User: The target is the Antitoxin SocA-like Panacea domain-containing protein from Coriobacteriia.

Target sequence: MCSVVDVADYILEKYGTMTTMKLQKLAFYSQARALVVNGTPLFDDDFEAWANGPVSPALYALHKGRFLVHPGDLGCHGGKDASLGPGTAAAVDGACGFLSTLSGNQLSQMTHAEDPWMHARKGCSDGDRCRTVIAKESMKDYYSLHPVWSARGGL

Starting minibinder: MTPAENEAEALRLIANAGLPESLKRENRRRLREAVRALRASTAPTADEEFVMRLAGIASRIDEQLNAQ

The predicted pose of the binder on its target:
């Protein structure tokens, strides 16, 4: 099983330089699509319901202090297994092919309107950092009915 | 990255995005506001908040480019 960093490194390699906010959301939606389509996660790393949308702390540790990331910026921590297996790469591309055309702000605002983030935010004040984990089951349940990654309305 | 390095990267992004001068001026104004907020802040989260403001500027640039 790969890590969120392996997926993020693949996203940067294929889709180019982007904001750290956008990278986090693309990784989040890639996991959501894998849960829906494959029934299994791409990685075990969790996303937490931070104020600006889902954030994986494992990935955040590598880009903390940056707003923009380029291919290769995650360094040797993620680059070794960046050649994802064809099934994993297909799951990532199935989400990112469309979603990578949106801005980080647009992706962040999308997550704010979706049950997985909203339910995990319950009990957190607006604007506060919130360390509540967004359950993988919540992602699978919601995105099965709302597959946001396709303009063609499907998987 | 230091706040100064992040500011320099944001200035390069604004300059190189291929936007009209009026939008470059708007984005530079937002960057100056973010730097002012950083300099005025004593909060332990000040650097993180600065980074998030810069990410917002970069996202706005993407949206501005898509609207052209």
């Amino acid at each position: 099983m790969c890590s969120v960093v392996d997926v993020a490194d693949y996203i940067l390699e294929k889709y180019g330089t982007m904001t750290t906010m956008k990278l986090q959301k693309l990784a989040f939606y890639s996991q959501a699509r894998a849960l829906v389509v494959n029934g299994t996660p791409l990685f075990d790393d969790d996303f937490e319901a931070w104020a600006n949308g889902p954030v994986s702390p494992a990935l955040y540790a590598l880009h903390k202090g940056r707003f923009l990331v380029h291919p290769g910026d995650l360094g040797c921590h993620g680059g070794k297994d960046a050649s994802l297996g064809p099934g994993t790469a297909a799951a990532v591309d199935g989400a990112c092919g469309f979603l990578s055309t949106l801005s980080g702000n647009q992706l962040s605002q999308m997550t704010h309107a979706e049950d997985p983030w909203m339910h995990a935010r319950k009990g957190c004040s607006d604007g506060d950092r919130c360390r509540t984990v967004i359950a993988k089951e919540s992602m699978k349940d919601y995105y099965s009915l709302h597959p946001v990654w396709s303009a063609r309305g499907g998987l | 990255m230091t706040p100064a390095e992040n500011e320099a990267e944001a200035l390069r992004l604004i300059a190189n995005a291929g936007l009209p001068e009026s939008l470059k001026r708007e984005n530079r104004r937002r960057l100056r506001e973010a730097v002012r907020a950083l300099r005025a802040s004593t909060a332990p989260t000040a650097d993180e908040e600065f980074v998030m403001r810069l990410a917002g500027i970069a996202s706005r640039i993407d949206e501005q480019l898509n609207a052209q």

Advisor: Every structure and binding outcome here comes from computation, not from experiment.

User: What do the binder swaps N6A and E63L do in the first trial?

Advisor: They are predicted to destabilize the complex severely. In the parent, N6 on helix 1 hydrogen-bonds to the target's G65 backbone and touches F67, while E63 on helix 3 hydrogen-bonds to target S103 and touches Q106. Neither new side chain can form such bonds, but no reliable pose emerges to show which loss matters.

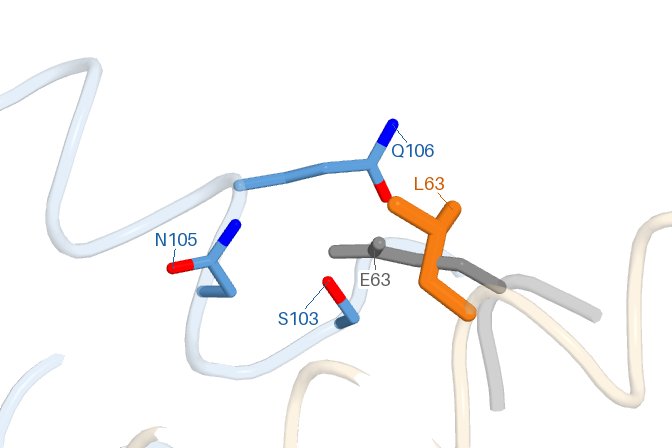
E63L near target S103, N105 and Q106, with the old side chain gray, the new one orange and target residues blue. Throughout, dashed lines are the polar contacts of just the one model drawn; some don't hold up in repeat predictions, and the text doesn't count them.

User: What about S59D with Q64L, both on helix 3?

Advisor: The modelled interface deteriorates sharply. S59 hydrogen-bonds to the target's N105 backbone, whereas D59 bonds to S103 instead. Position 64 has no lasting target contact either way. The binder shifts, and its N6 trades the G65 backbone for that of F67. Neither swap can be blamed alone.

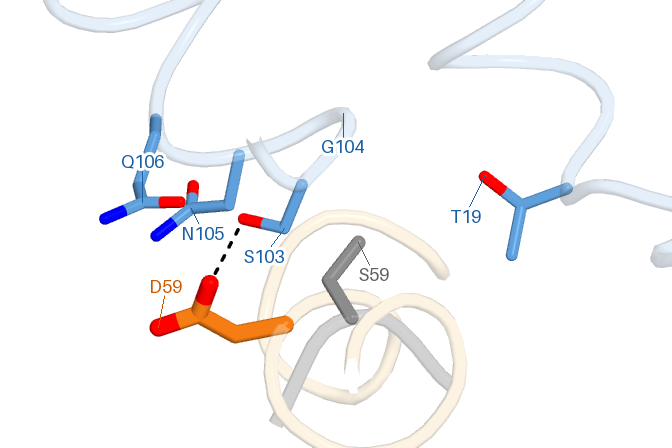
S59D beside target S103, G104 and N105.

User: And S59D with M52L?

Advisor: This pair is predicted to improve binding and becomes the parent. D59 now hydrogen-bonds to target T19 and the G104 and N105 backbone, plausibly because a carboxylate suits the exposed amides at a helix's start. Binder D62 gains a salt bridge to K22. On helix 3, M52 rests against target N52, while L52 only grazes it and M21. The credit belongs to the pair.

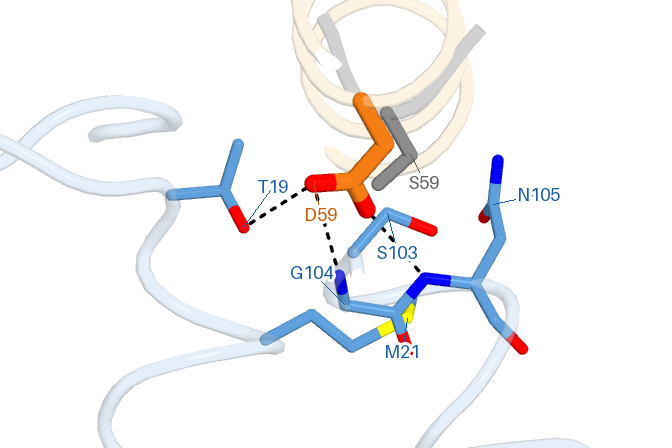
S59D among target T19, S103, G104 and N105.

User: How do M1Q and E63I fare?

Advisor: The variant is a poorer predicted binder. At the binder's tip, Q1 turns a faint contact with target R66 into a hydrogen bond. However, I63 touches S103 without bonding to it, and binder E48 loses its bond to Y60, which together may outweigh the gain.

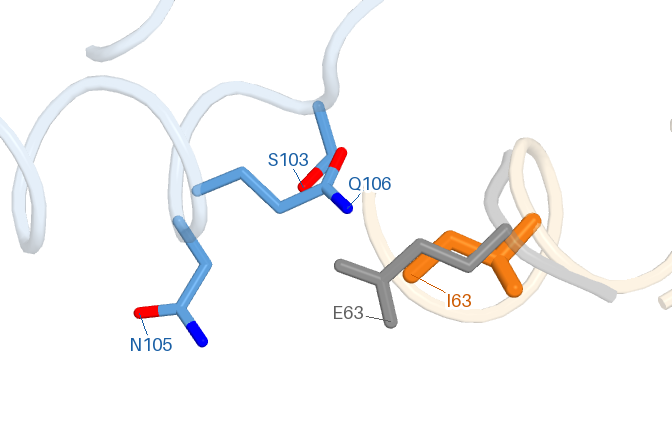
E63I near target S103 and Q106.

User: Next, A10Y with E48L?

Advisor: They are predicted to impair binding badly, leaving no dependable pose. A10 on helix 1 sits against target F67, and E48 on helix 3 hydrogen-bonds to Y60 and pairs with R129. Tyrosine may crowd the first site, while leucine cannot supply the polar contacts at the second.

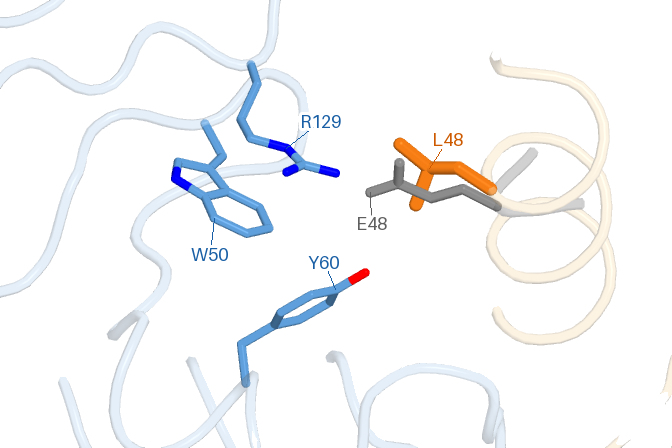
E48L near target W50, Y60 and R129, with the variant laid onto the parent's pose.

User: What happens with N6I and D59N?

Advisor: The modelled interface deteriorates drastically, and the binder's placement becomes uncertain. Isoleucine cannot keep N6's bond to target G65, and asparagine removes the charge facing the G104 and N105 backbone. Either could be responsible.

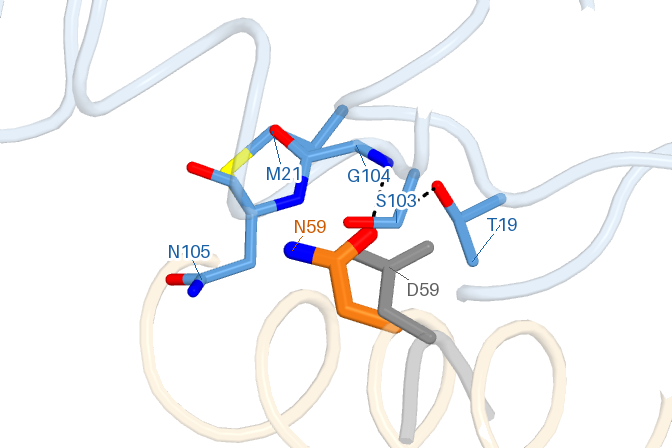
D59N beside target T19, G104 and N105.

User: And L54W alone?

Advisor: It is predicted to destabilize the complex greatly. L54 on helix 3 lies against target F67. With tryptophan there is no trustworthy pose, which suggests that this hydrophobic site lacks room for so large a ring.

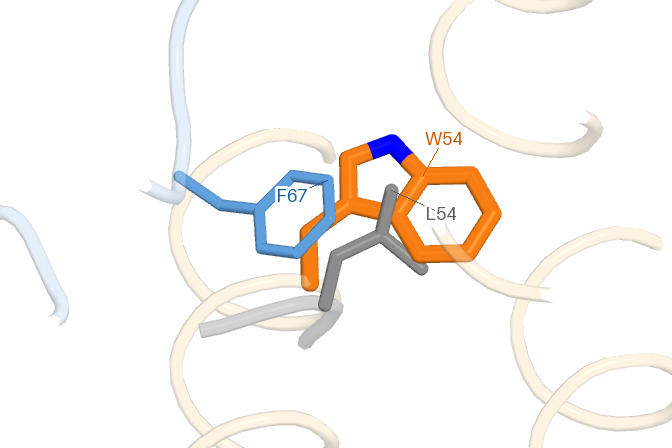
L54W by target F67, with the variant laid onto the parent's pose.

User: What does A58Y do, one helical turn along?

Advisor: It gives a much poorer predicted binder. A58 touches target F67, but Y58 reaches to T19 and L68 instead. Binder L13 gains contact with F67, yet A10 loses it and D59 parts from T19. The bulky ring seems to disturb its neighbors' fit.

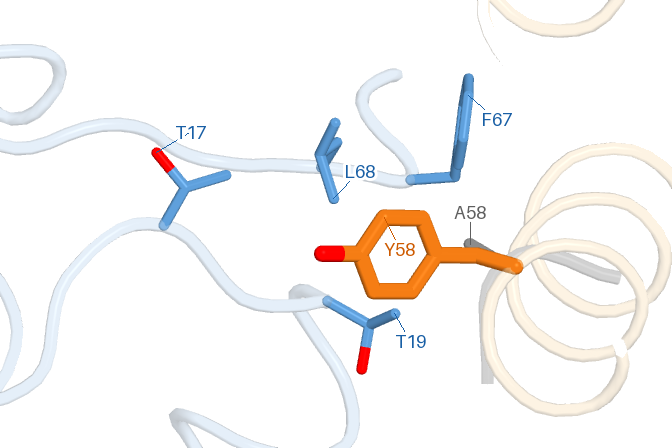
A58Y among target T19, F67 and L68.

User: How about L13F with D59T?

Advisor: Together they are predicted to impair binding heavily. On helix 1, L13 only brushes target F67, while F13 settles against L68. T59 still touches N105 but loses the aspartate's hydrogen bonds, a likely cost that this pairing cannot isolate.

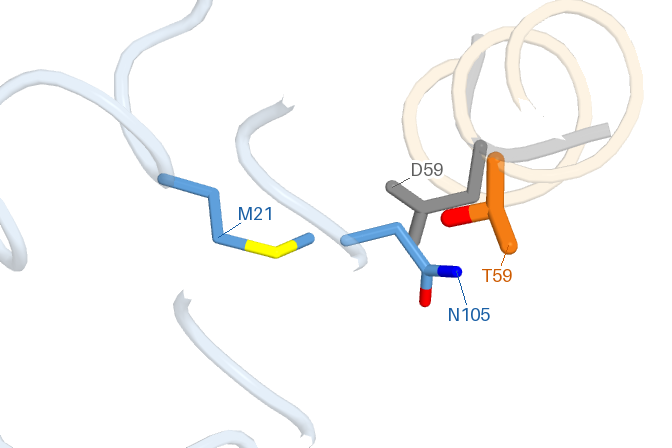
D59T near target M21 and N105, with the old binder laid onto the new pose.

User: What comes of D62H, on helix 3?

Advisor: The modelled interface improves, and this becomes the parent. The salt bridge to target K22 goes, but H62 lies against L102 and S103, and binder E63 regains a contact with Q106 that was lost when M52L and S59D came in. Covering this loop with a ring is apparently worth more than the charge pair.

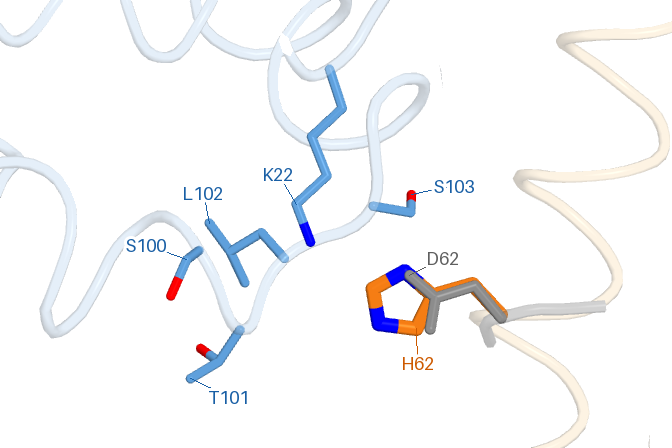
D62H near target K22, L102 and S103.

User: And A10M?

Advisor: Predicted binding is essentially unchanged, so the parent stays. Methionine touches target F67 just as alanine does. Its flexible chain presumably fits without adding anything useful.

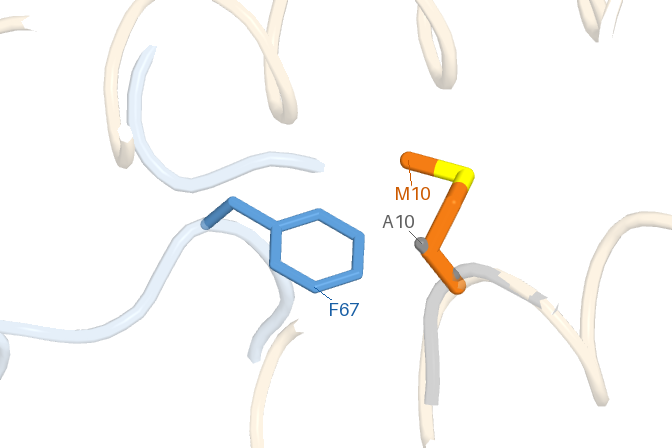
A10M beside target F67.

User: What about A10V with D59H?

Advisor: The pair is predicted to destabilize the complex severely, with no credible pose. Valine puts a branched side chain by target F67, and histidine replaces the carboxylate that bonds to T19, G104 and N105. Their effects cannot be separated.

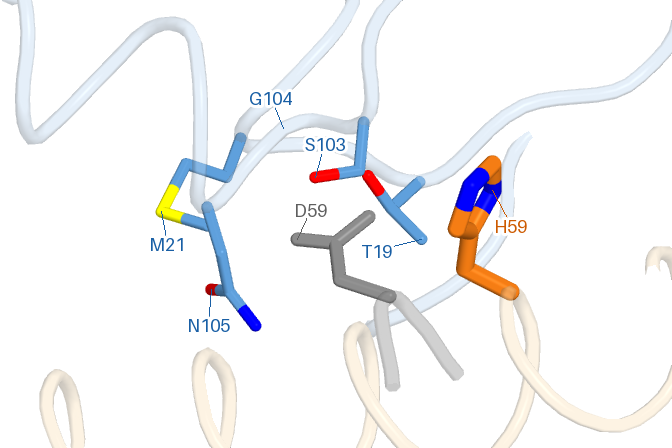
D59H near target T19, G104 and N105.

User: How do M1N and E63L turn out?

Advisor: They make a poorer predicted binder. N1 touches target R66 as M1 does, but L63 loses the hydrogen bond and only skims S103 and Q106. Binder D59 also exchanges T19 for S103, hinting that helix 3 sits differently.

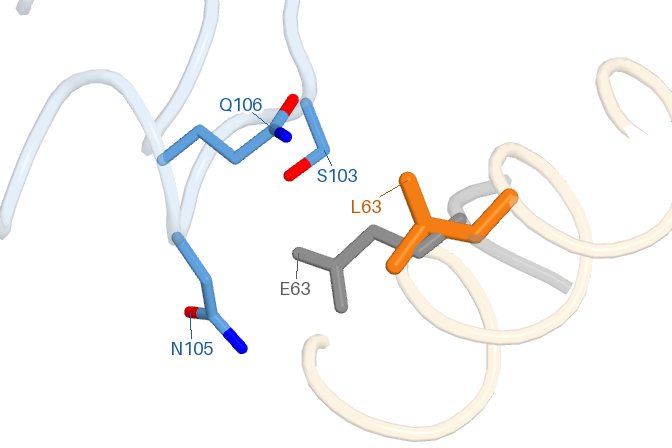
E63L by target S103 and Q106.

User: And E9L with E63H?

Advisor: The modelled interface deteriorates greatly. E9 on helix 1 touches target F67 and L68 and hydrogen-bonds to H70, whereas L9 keeps only F67. H63 holds no lasting target contact, and binder H62 leaves S103. Both helices lose polar attachments, so the cost may be shared.

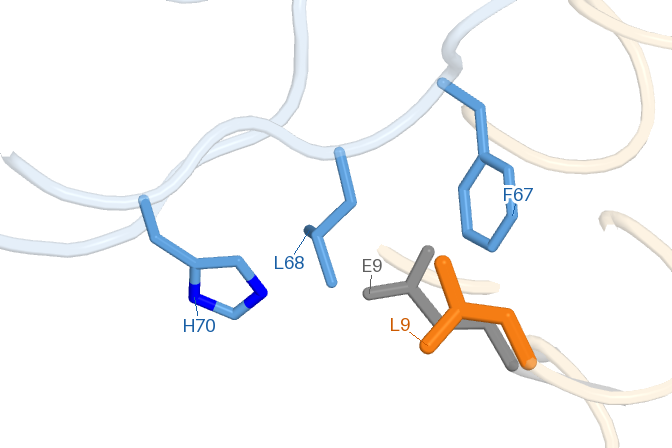
E9L near target F67, L68 and H70.

User: What does E63Q do alone?

Advisor: It is predicted to impair binding strongly. Although similar in size to glutamate, Q63 loses the bond to target S103 and hardly reaches it or Q106. Binder D59 also lets go of T19, and V51 of R66. The negative charge probably helps hold this helix in place.

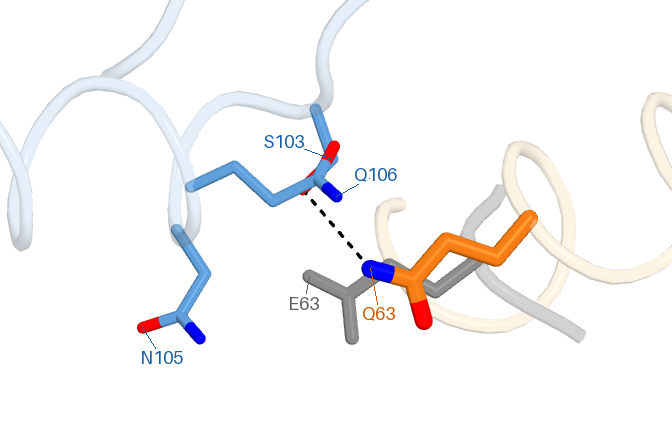
E63Q beside target S103 and Q106.

User: And D59L?

Advisor: The result is a far poorer predicted binder, without a reliable pose. Leucine cannot hydrogen-bond to target T19 or the G104 and N105 backbone. As a lone swap, it supports the inference that this site needs a polar partner.

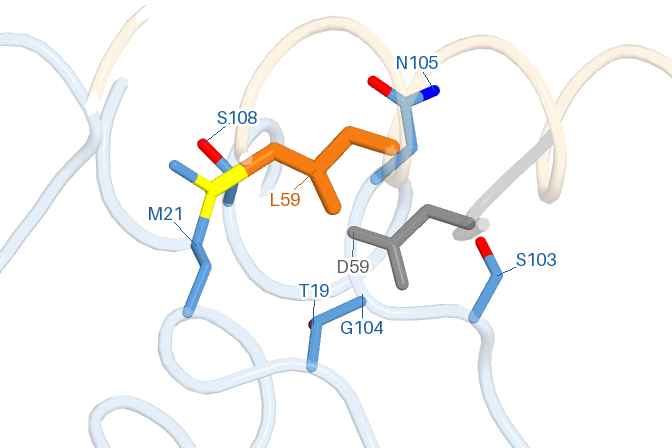
D59L among target T19, G104 and N105.

User: What about E63M?

Advisor: It is predicted to destabilize the complex. M63 keeps contact with target Q106 but loses S103, and binder D59 again moves from T19 to S103. The missing hydrogen bond likely matters, though the contacts do not clearly explain why methionine costs less than glutamine.

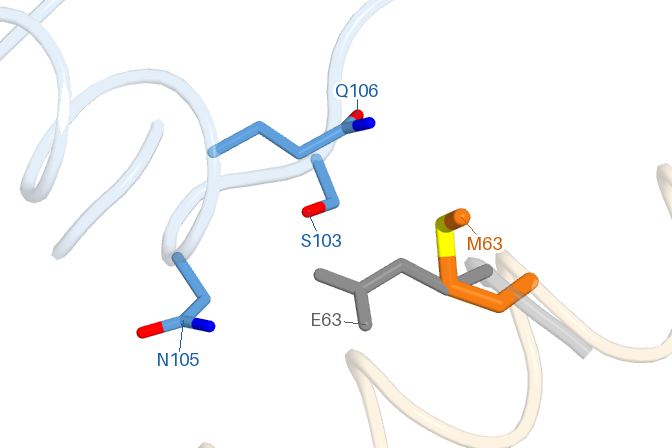
E63M near target S103 and Q106.

User: Which design is best overall?

Advisor: The one carrying M52L, S59D and D62H is a far better predicted binder than the start, with a confidently modelled interface.

Final sequence: MTPAENEAEALRLIANAGLPESLKRENRRRLREAVRALRASTAPTADEEFVLRLAGIADRIHEQLNAQ

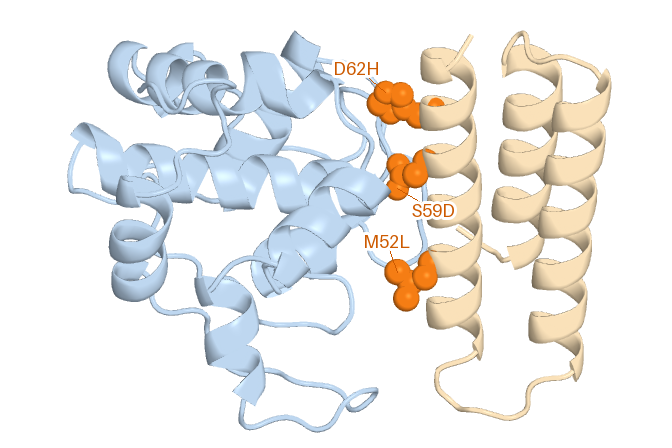
The final complex, with the target pale blue, the binder pale orange and side chains that differ from the start as orange spheres.

User: What does this target want from a binder?

Advisor: The predictions favor a snug hydrophobic surface around target F67, formed by binder A10, V51, L54 and A58. Large aromatics at 54 or 58 should be avoided, while methionine at 10 is tolerated without gain.

Around target S103 to Q106, they favor aspartate at 59 to bond with T19 and the G104 and N105 backbone, histidine at 62 against L102 and S103, and glutamate at 63 to bond with S103. Every variant replacing D59 or E63 fares worse, although D59 itself arrives with a predicted gain only alongside M52L.

Binder N6, E9 and E48 add hydrogen bonds to target G65, H70 and Y60. They are changed only in pairs, so the evidence is weaker, but the predictions favor keeping them polar over making them hydrophobic.